# Tracing a minibinder's interface with a putative recombinase

The binder covered a largely helical surface, with both nonpolar and charged side chains, on a putative site-specific recombinase from Staphylococcaceae. The sequence used may represent just one domain of that protein. All structures and binding outcomes were computed, not measured at the bench.

Target sequence: MKGVWHMRKIGYARVPYTDQNLDNEITHLLINGCDLVFSEKVNIYSKEQIELKSCLEELKENDILVITDLKALGLTPKQFINFLDHEIISKNFHLEVLNLNINTQNDYGQYFIKVFNMLLESEKVLVQERTSNGLNAAREKGRKGGRPQKIEKSQKQYIKQLYDSDKYTGEEIAQMTGLSRTSIYRIIREIL

Starting binder: MLEELREFAREFAREFVRVEFEYRRAGLRLVPPPPKSPEAERLLREFLRLLAEARREYERRRRR

The predicted pose of the binder on its target:
């Protein structure tokens, strides 16, 4: 090696216990540039992932964890959000998902992480609302949906960008965002 | 390739809609952040389609 240092790619493969394709998955990860590959077969009676834990312990700052698809981790979306935050981002690791062409180092991967982090932060906000104010049971008794909902300025600007792109009608934007059509047109007028 | 993404993305969209529903009950809105590249815009567009599907399914279950 002519003294060129680069970040390691550490592969992780996980297949069903009865699957004979583990060697093929290991080879696939190696061909895609992994320096090391950890692998295991899923026991349908146990959720323990011993080799994943070993893989995570092998990672060093700036290393890239490489998996073929998101199912390799065996996580729900909520668990995956927490995994990204606690095991990857906070430790300055990176993630590459080959089947999705996602890498946390590019714009596509960064946007993917932003959406996931938004969901995680939303869970924290809901916990705070329950603790501080309780549920809105008293408000439901006296008044339903009469108070204006708060939408961040950056989110309002995005809605206007969608409208100005001429790719979507106001009704389509309403369906996409879960807002009323009236709210979409109000936001479009309001941001000027 | 896209089919593996669809299965995971549908599960993610269902979780998003659950949080979105609880957000609305608290008087809040949950709107995805703006994309900054054409690739990110494609991801968002597909995700918004899946959200619309998940919202329709969620509303059907609430009426029953």
């Amino acid at each position: 090696m002519k003294g060129v240092w680069h970040m390691r790619k550490i592969g992780y493969a996980r297949v069903p216990y009865t699957d004979q394709n583990l060697d093929n998955e290991i080879t696939h990860l190696l061909i895609n540039g992994c320096d090391l590959v950890f692998s295991e077969k899923v026991n349908i009676y146990s959720k323990e992932q011993i080799e994943l834990k070993s893989c995570l312990e092998e990672l060093k700052e700036n290393d890239i964890l490489v998996i073929t698809d998101l199912k390799a981790l065996g996580l729900t979306p909520k668990q995956f959000i927490n995994f990204l935050d606690h095991e990857i981002i906070s430790k300055n690791f990176h993630l590459e998902v080959l089947n999705l062409n996602i890498n946390t180092q590019n714009d596509y991967g960064q946007y993917f992480i932003k959406v996931f982090n938004m969901l995680l932060e939303s869970e924290k906000v809901l916990v705070q609302e329950r603790t501080s104010n309780g549920l809105n049971a008293a408000r439901e008794k006296g008044r339903k949906g009469g108070r204006p909902q708060k939408i961040e300025k950056s989110q309002k600007q995005y809605i206007k960008q969608l409208y100005d792109s001429d790719k979507y009608t106001g009704e389509e934007i309403a369906q996409m965002t879960g807002l009323s059509r009236t709210s979409i047109y109000r936001i479009i007028r309001e941001i000027l | 390739m896209l089919e593996e993404l669809r299965e995971f993305a549908r599960e993610f969209a269902r979780e998003f809609v659950r949080v979105e529903f609880e957000y609305r009950r608290a008087g809040l809105r949950l709107v995805p952040p703006p994309p900054k590249s054409p690739e990110a815009e494609r991801l968002l567009r597909e995700f918004l389609r899946l959200l619309a599907e998940a919202r329709r399914e969620y509303e059907r279950r609430r009426r029953r």

The 64-residue binder had two helices joined by a proline-rich loop, and at first it could not be placed reliably on the target. Each round was compared with the incumbent, the best design up to that point. Below, residues numbered up to 64 are the binder's, and all higher numbers are the target's.

## Round 1

E20->Q in the first helix and R55->M in the second each removed a charge. Without a reliable starting pose, neither old residue had assignable contacts. The pair was predicted to weaken binding and was dropped. The variant's placement was also uncertain, so contacts offered no explanation.

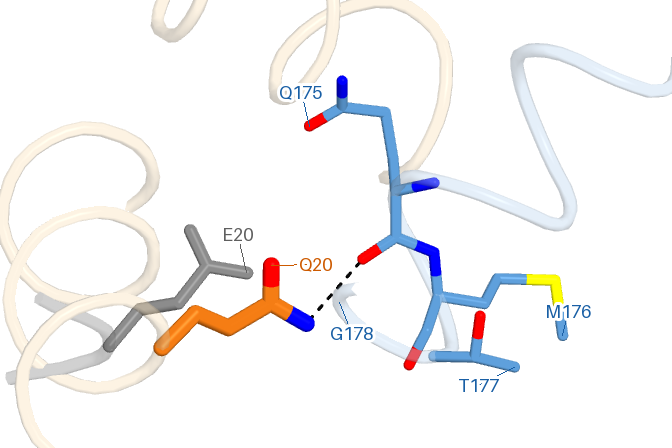
Binder E20->Q is shown with the old side chain in gray, the new one in orange, and target Q175, M176, T177 and G178 in blue. Throughout, dashed lines are the polar contacts of just the one model drawn; the text counts only contacts that most of the models share.

## Round 2

L2->N changed the binder's N-terminal end and V19->R its first helix, again with no old contacts to consult. Predicted binding was stronger, and the variant became the incumbent.

A defined pose emerged in which R19 lay against target L119, S122, E123 and L126, hydrogen bonding to S122 and the L119 backbone. N2 made no consistent contact. Arginine's long stem and polar tip may have anchored the helix on this mixed patch, despite the nearby positive charge of target K78.

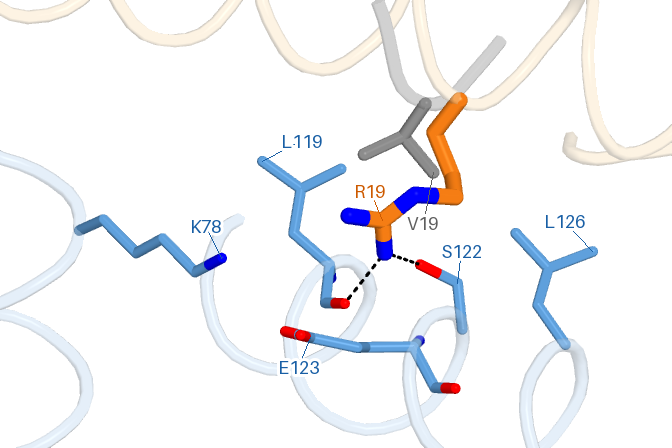
Binder V19->R is shown with target K78, L119, S122, E123 and L126.

## Round 3

E22->V, L44->R and L48->M replaced residues that rested on target L126, Y111 and M176, respectively. Together they were predicted to be very harmful, and the incumbent stayed. The binder no longer had a dependable pose. Disturbing contacts on both helices at once may have been too much, but no single replacement could be blamed.

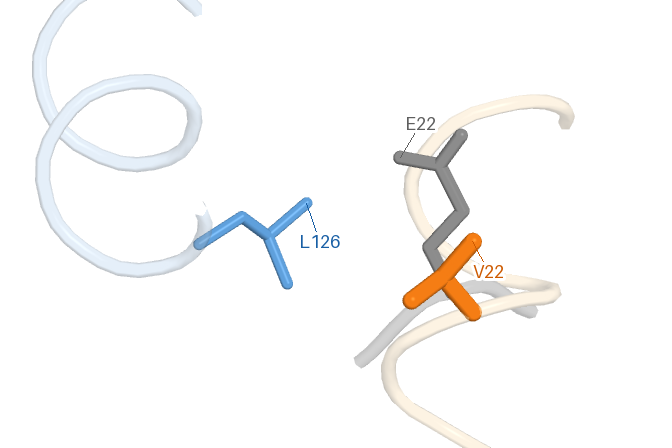
Binder E22->V is shown with target L126, with the variant laid onto the earlier design's pose.

## Round 4

L44->F, R45->N and A52->L all fell in the second helix, where the old side chains touched target Y111, Y168 and Q175, respectively. Predicted binding was weaker, and the set was discarded. No reliable pose remained. The bulkier residues at 44 and 52, or the shorter one at 45, may have spoiled the helix's fit.

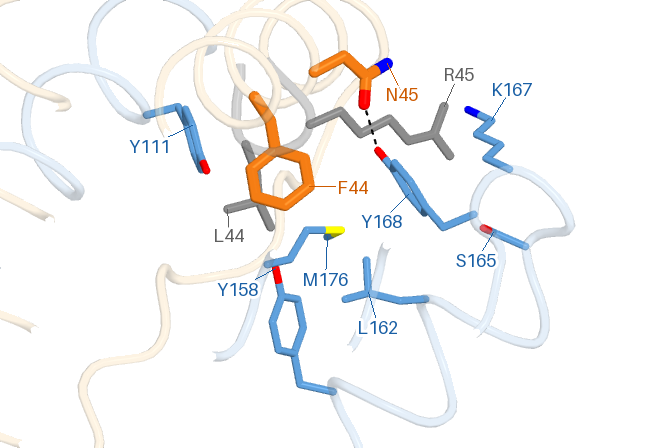
Binder L44->F and R45->N are shown with target residues including Y111, Y158, Y168 and M176.

## Round 5

E11->L, L43->F and L44->H came next. E11 had touched target P77, L43 had sat against Y108, Y111 and F112, and L44 had leaned on Y111. The combination was predicted to be helpful and was carried forward.

F43 met the same aromatic cluster, while H44 kept the packing against Y111 and added a hydrogen bond to it. L11 only grazed P77, and binder E4 was no longer close to the like-charged target D69. Ring packing and the new bond plausibly outweighed the loss of F8's contact with P77 and V31's with Y158.

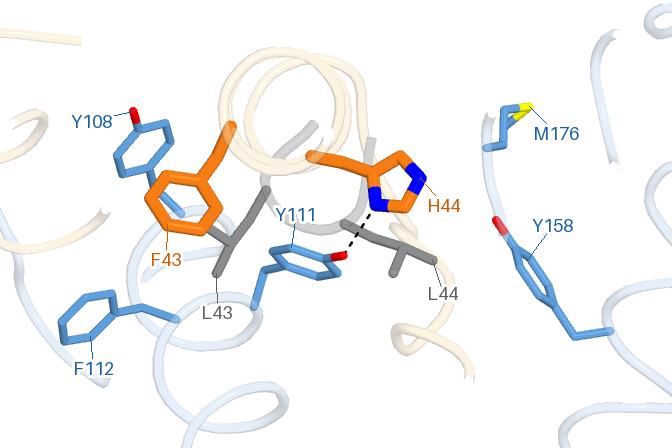
Binder L43->F and L44->H are shown with target Y108, Y111, F112, Y158 and M176.

## Round 6

This round combined Y23->L, K36->S and E41->I. Y23 had lain against target S122, V125 and L126 and hydrogen bonded to the S122 backbone. K36 had sat near the like-charged K114, and E41 had no regular partner. The replacements were predicted to weaken binding and were not kept.

L23 retained the packing but lost the hydrogen bond, a possible reason for the decline. S36 brushed K114, and I41 made no lasting contact. The second helix gained contacts with target Y158, but binder R45 approached the positive K167, and the loop lost contacts at P34, P35 and S37.

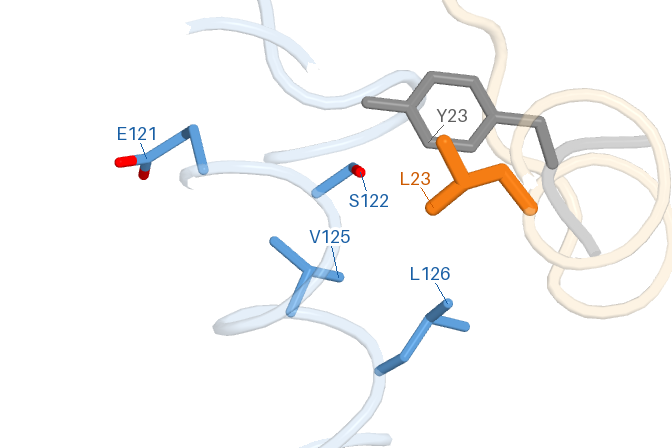
Binder Y23->L is shown with target E121, S122, V125 and L126.

## Round 7

P32->Q altered a loop proline that skimmed target Y111 and M118, while F43->L removed the ring lying against Y108, Y111 and F112. Predicted binding was far weaker, so the incumbent stood. The variant could not be placed with confidence. As in round 5, the design with phenylalanine at 43 fared better than the one with leucine, although a more flexible loop could also have contributed.

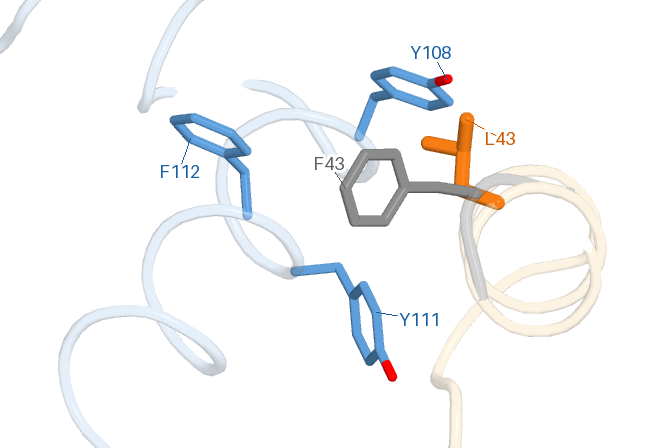
Binder F43->L is shown with target Y108, Y111 and F112, with the variant laid onto the earlier design's pose.

## Round 8

F12->V shrank a side chain that contacted target I81, V115, F116 and L119, and P35->I replaced a proline touching Y111 and Y158. The pair was predicted to be harmful and was set aside. The pose became uncertain. Valine may have been too short to reach the nonpolar patch, but its effect could not be separated from the loop change.

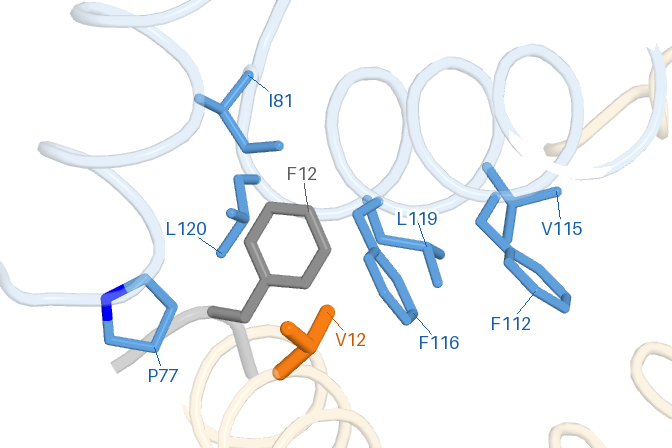
Binder F12->V is shown with target residues including I81, F112, V115, F116 and L119.

## Round 9

V31->K was paired with A52->R. V31 had touched target Q155 and L179, with its backbone hydrogen bonded to Q155, while A52 by now had no stable contact. The pair was predicted to strengthen binding and was adopted.

The pose shifted, and K31 settled against target M176 with a backbone-to-backbone hydrogen bond. Y23 and L30 gained contact with target Y158 as P34 lost it, and L28 reached Q155. R52 had no consistent partner. The benefit seemed to come from reseating the loop, since neither new charge formed a salt bridge with the target.

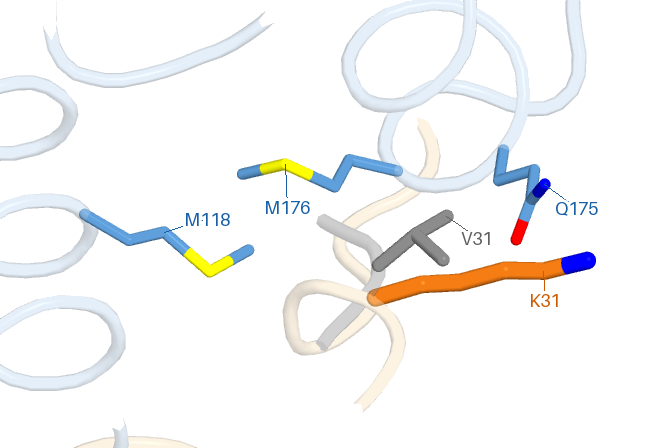
Binder V31->K is shown with target M118, Q175 and M176, with the old binder laid onto the new pose.

## Round 10

L28->G and S37->N both changed the loop, where L28 had rested on target Q155 and Y158, and S37 on D107. Predicted binding was much weaker, and neither was retained. No trustworthy pose was found. Glycine removed a packing side chain and allowed more backbone freedom, which may have unseated the loop, though N37 could have shared the blame.

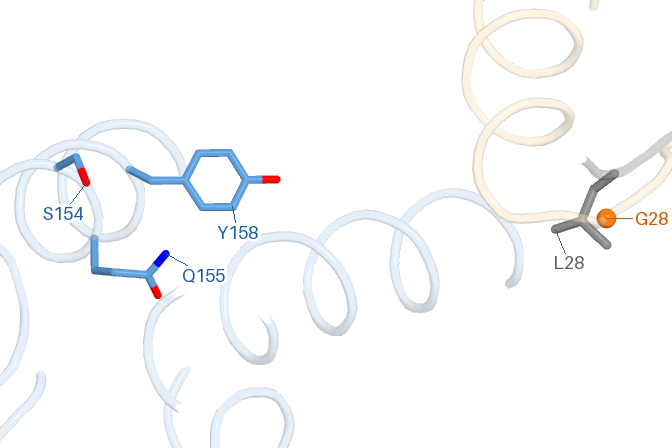
Binder L28->G is shown with target S154, Q155 and Y158.

## Round 11

In the second helix, E39->I replaced a residue touching target Y108, and F47->E one touching V115. They were predicted to weaken binding sharply and were rejected. The binder again lacked a settled placement. Putting a carboxylate where a phenyl ring had met nonpolar V115 was a likely cost, although it was not tested alone.

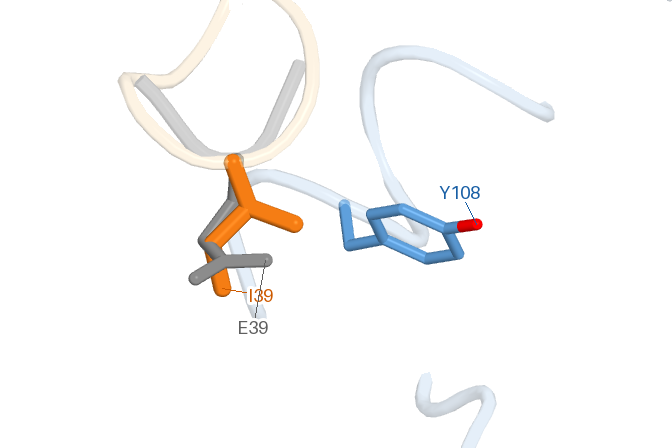
Binder E39->I is shown with target Y108, with the variant laid onto the earlier design's pose.

## Round 12

F8->R and R19->I changed the first helix. F8 had nestled against target L70, F80 and F112. R19 had contacted L126, hydrogen bonded to S122 and the L119 backbone, and formed a salt bridge with E123. The pair was predicted to be harmful, leaving the incumbent in place.

R8 instead lay on target L100 and hydrogen bonded to its backbone. I19 touched L119 and L126 but made none of arginine's polar bonds. Each site probably received less suitable chemistry, which gains elsewhere, including a hydrogen bond from E4 to target N101, did not offset.

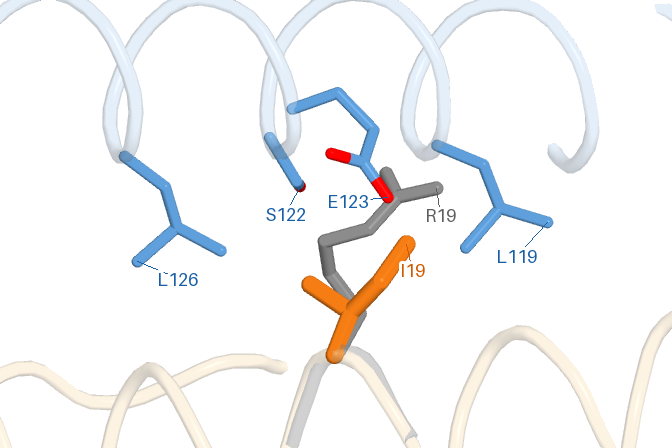
Binder R19->I is shown with target L119, S122, E123 and L126, with the old binder laid onto the new pose.

## Round 13

F12->M replaced the ring contacting target I81, F112 and L119, and A40->G removed a methyl group beside Y111. Predicted binding was far stronger, and both replacements were carried forward.

M12 lay across target F112, V115, F116 and L119, while G40 only lightly touched D107 and Y111. Binder R18 gained a salt bridge with E123, though it also neared the like-charged R130, and E4 reached N99. A few contacts lapsed, including F8's with F80. Methionine, longer than valine and more flexible than phenylalanine, may have fitted this patch better than either, but G40 could also have helped.

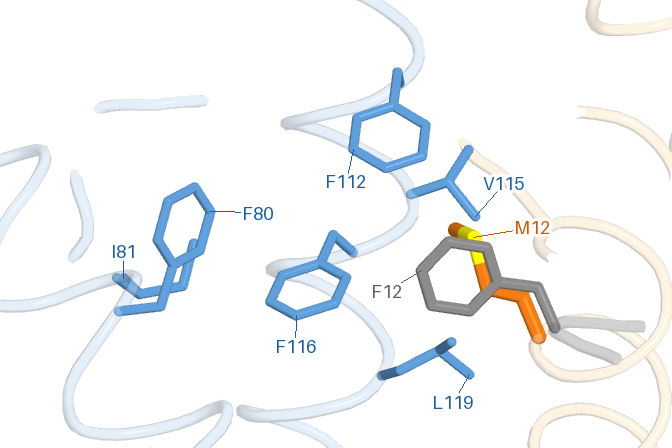
Binder F12->M is shown with target F80, I81, F112, V115, F116 and L119.

## Round 14

R29->P and P34->E added one loop proline and removed another. R29 had only brushed target M176, T177 and G178, whereas P34 had sat against E172 and Q175. The pair was predicted to be very harmful and was dropped.

P29 had no persistent contact, and E34 just grazed Y111. K31 lost its backbone bond to M176, L30 left Y158, and L5 left Y108. The relocated proline probably reshaped the loop, and target E172 may have repelled the new glutamate.

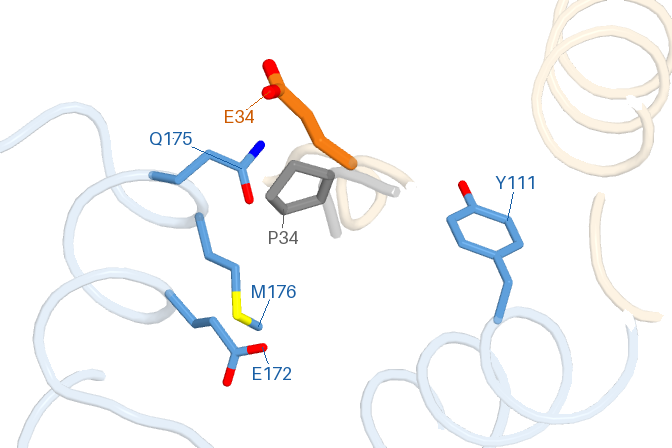
Binder P34->E is shown with target Y111, E172, Q175 and M176.

## Round 15

E15->I replaced a residue in marginal contact with target L119, and F47->Y added a hydroxyl to the ring resting on V115. Predicted binding was much weaker, and the incumbent was retained.

I15 contacted P77 and L119, while binder M12 lost L119 and L5 lost L100 and F112. Y47 met Y111 instead of V115. Isoleucine may have crowded out M12, and the V115 site may have disfavored added polarity, as round 11 also suggested.

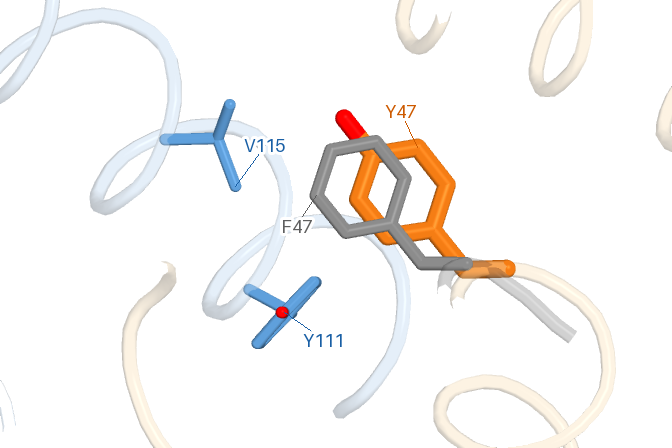
Binder F47->Y is shown with target Y111 and V115.

## Round 16

R19->H came with A26->R. R19 had hydrogen bonded to target S122 and the L119 backbone and formed a salt bridge with E123, while A26 had scarcely reached E129 and I151. The pair was predicted to weaken binding and was not adopted.

H19 hydrogen bonded to S122 and E123 but lost the salt bridge and the hold on L119. R26 formed its own salt bridge with E129 and touched E152 and Q155. Near the binder's N-terminus, E4, L5 and F8 lost contact with target N99, F112 and L70, respectively. Histidine's shorter reach and the loosening at that end may have outweighed the gains.

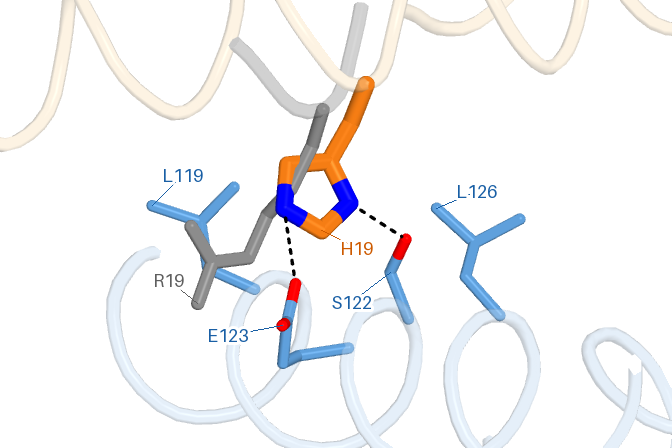
Binder R19->H is shown with target L119, S122, E123 and L126.

## The best design

The incumbent from round 13 was best overall, with a confidently modelled interface and far stronger predicted binding than the start. It carried L2->N, E11->L, F12->M, V19->R, V31->K, A40->G, L43->F, L44->H and A52->R.

Final binder: MNEELREFARLMAREFVRREFEYRRAGLRLKPPPPKSPEGERFHREFLRLLREARREYERRRRR

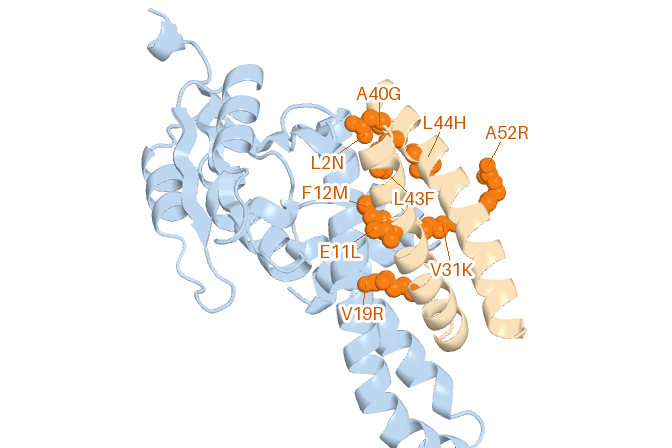
The whole final complex is shown with the target in pale blue, the binder in pale orange, and side chains that differ from the start as orange spheres.

## What this target wanted from a binder

Replacements always came in groups, so preferences at single positions remained inferences. The predictions favored nonpolar side chains over the target's hydrophobic face around Y108, Y111, F112, V115, F116 and L119. The binder covered it with L5, F8, a flexible methionine at 12 and phenylalanines at 43 and 47, with histidine at 44 beside Y111. Further along, they favored arginine at 19, long enough to bond with the L119 backbone, S122 and E123. R18 also paired with E123, and tyrosine at 23 supplied both packing and a hydrogen bond.

In the loop, the predictions favored leucines at 28 and 30 against target Q155 and Y158, a backbone bond from position 31 to M176, and intact prolines from 32 to 35. They disfavored designs that put charge at 8 or polarity at 47, used valine at 12 or arginine or phenylalanine at 44, shortened 19, 23, 28 or 43, or replaced loop prolines. New hydrogen bonds or salt bridges elsewhere did not improve predicted binding when these central contacts were lost.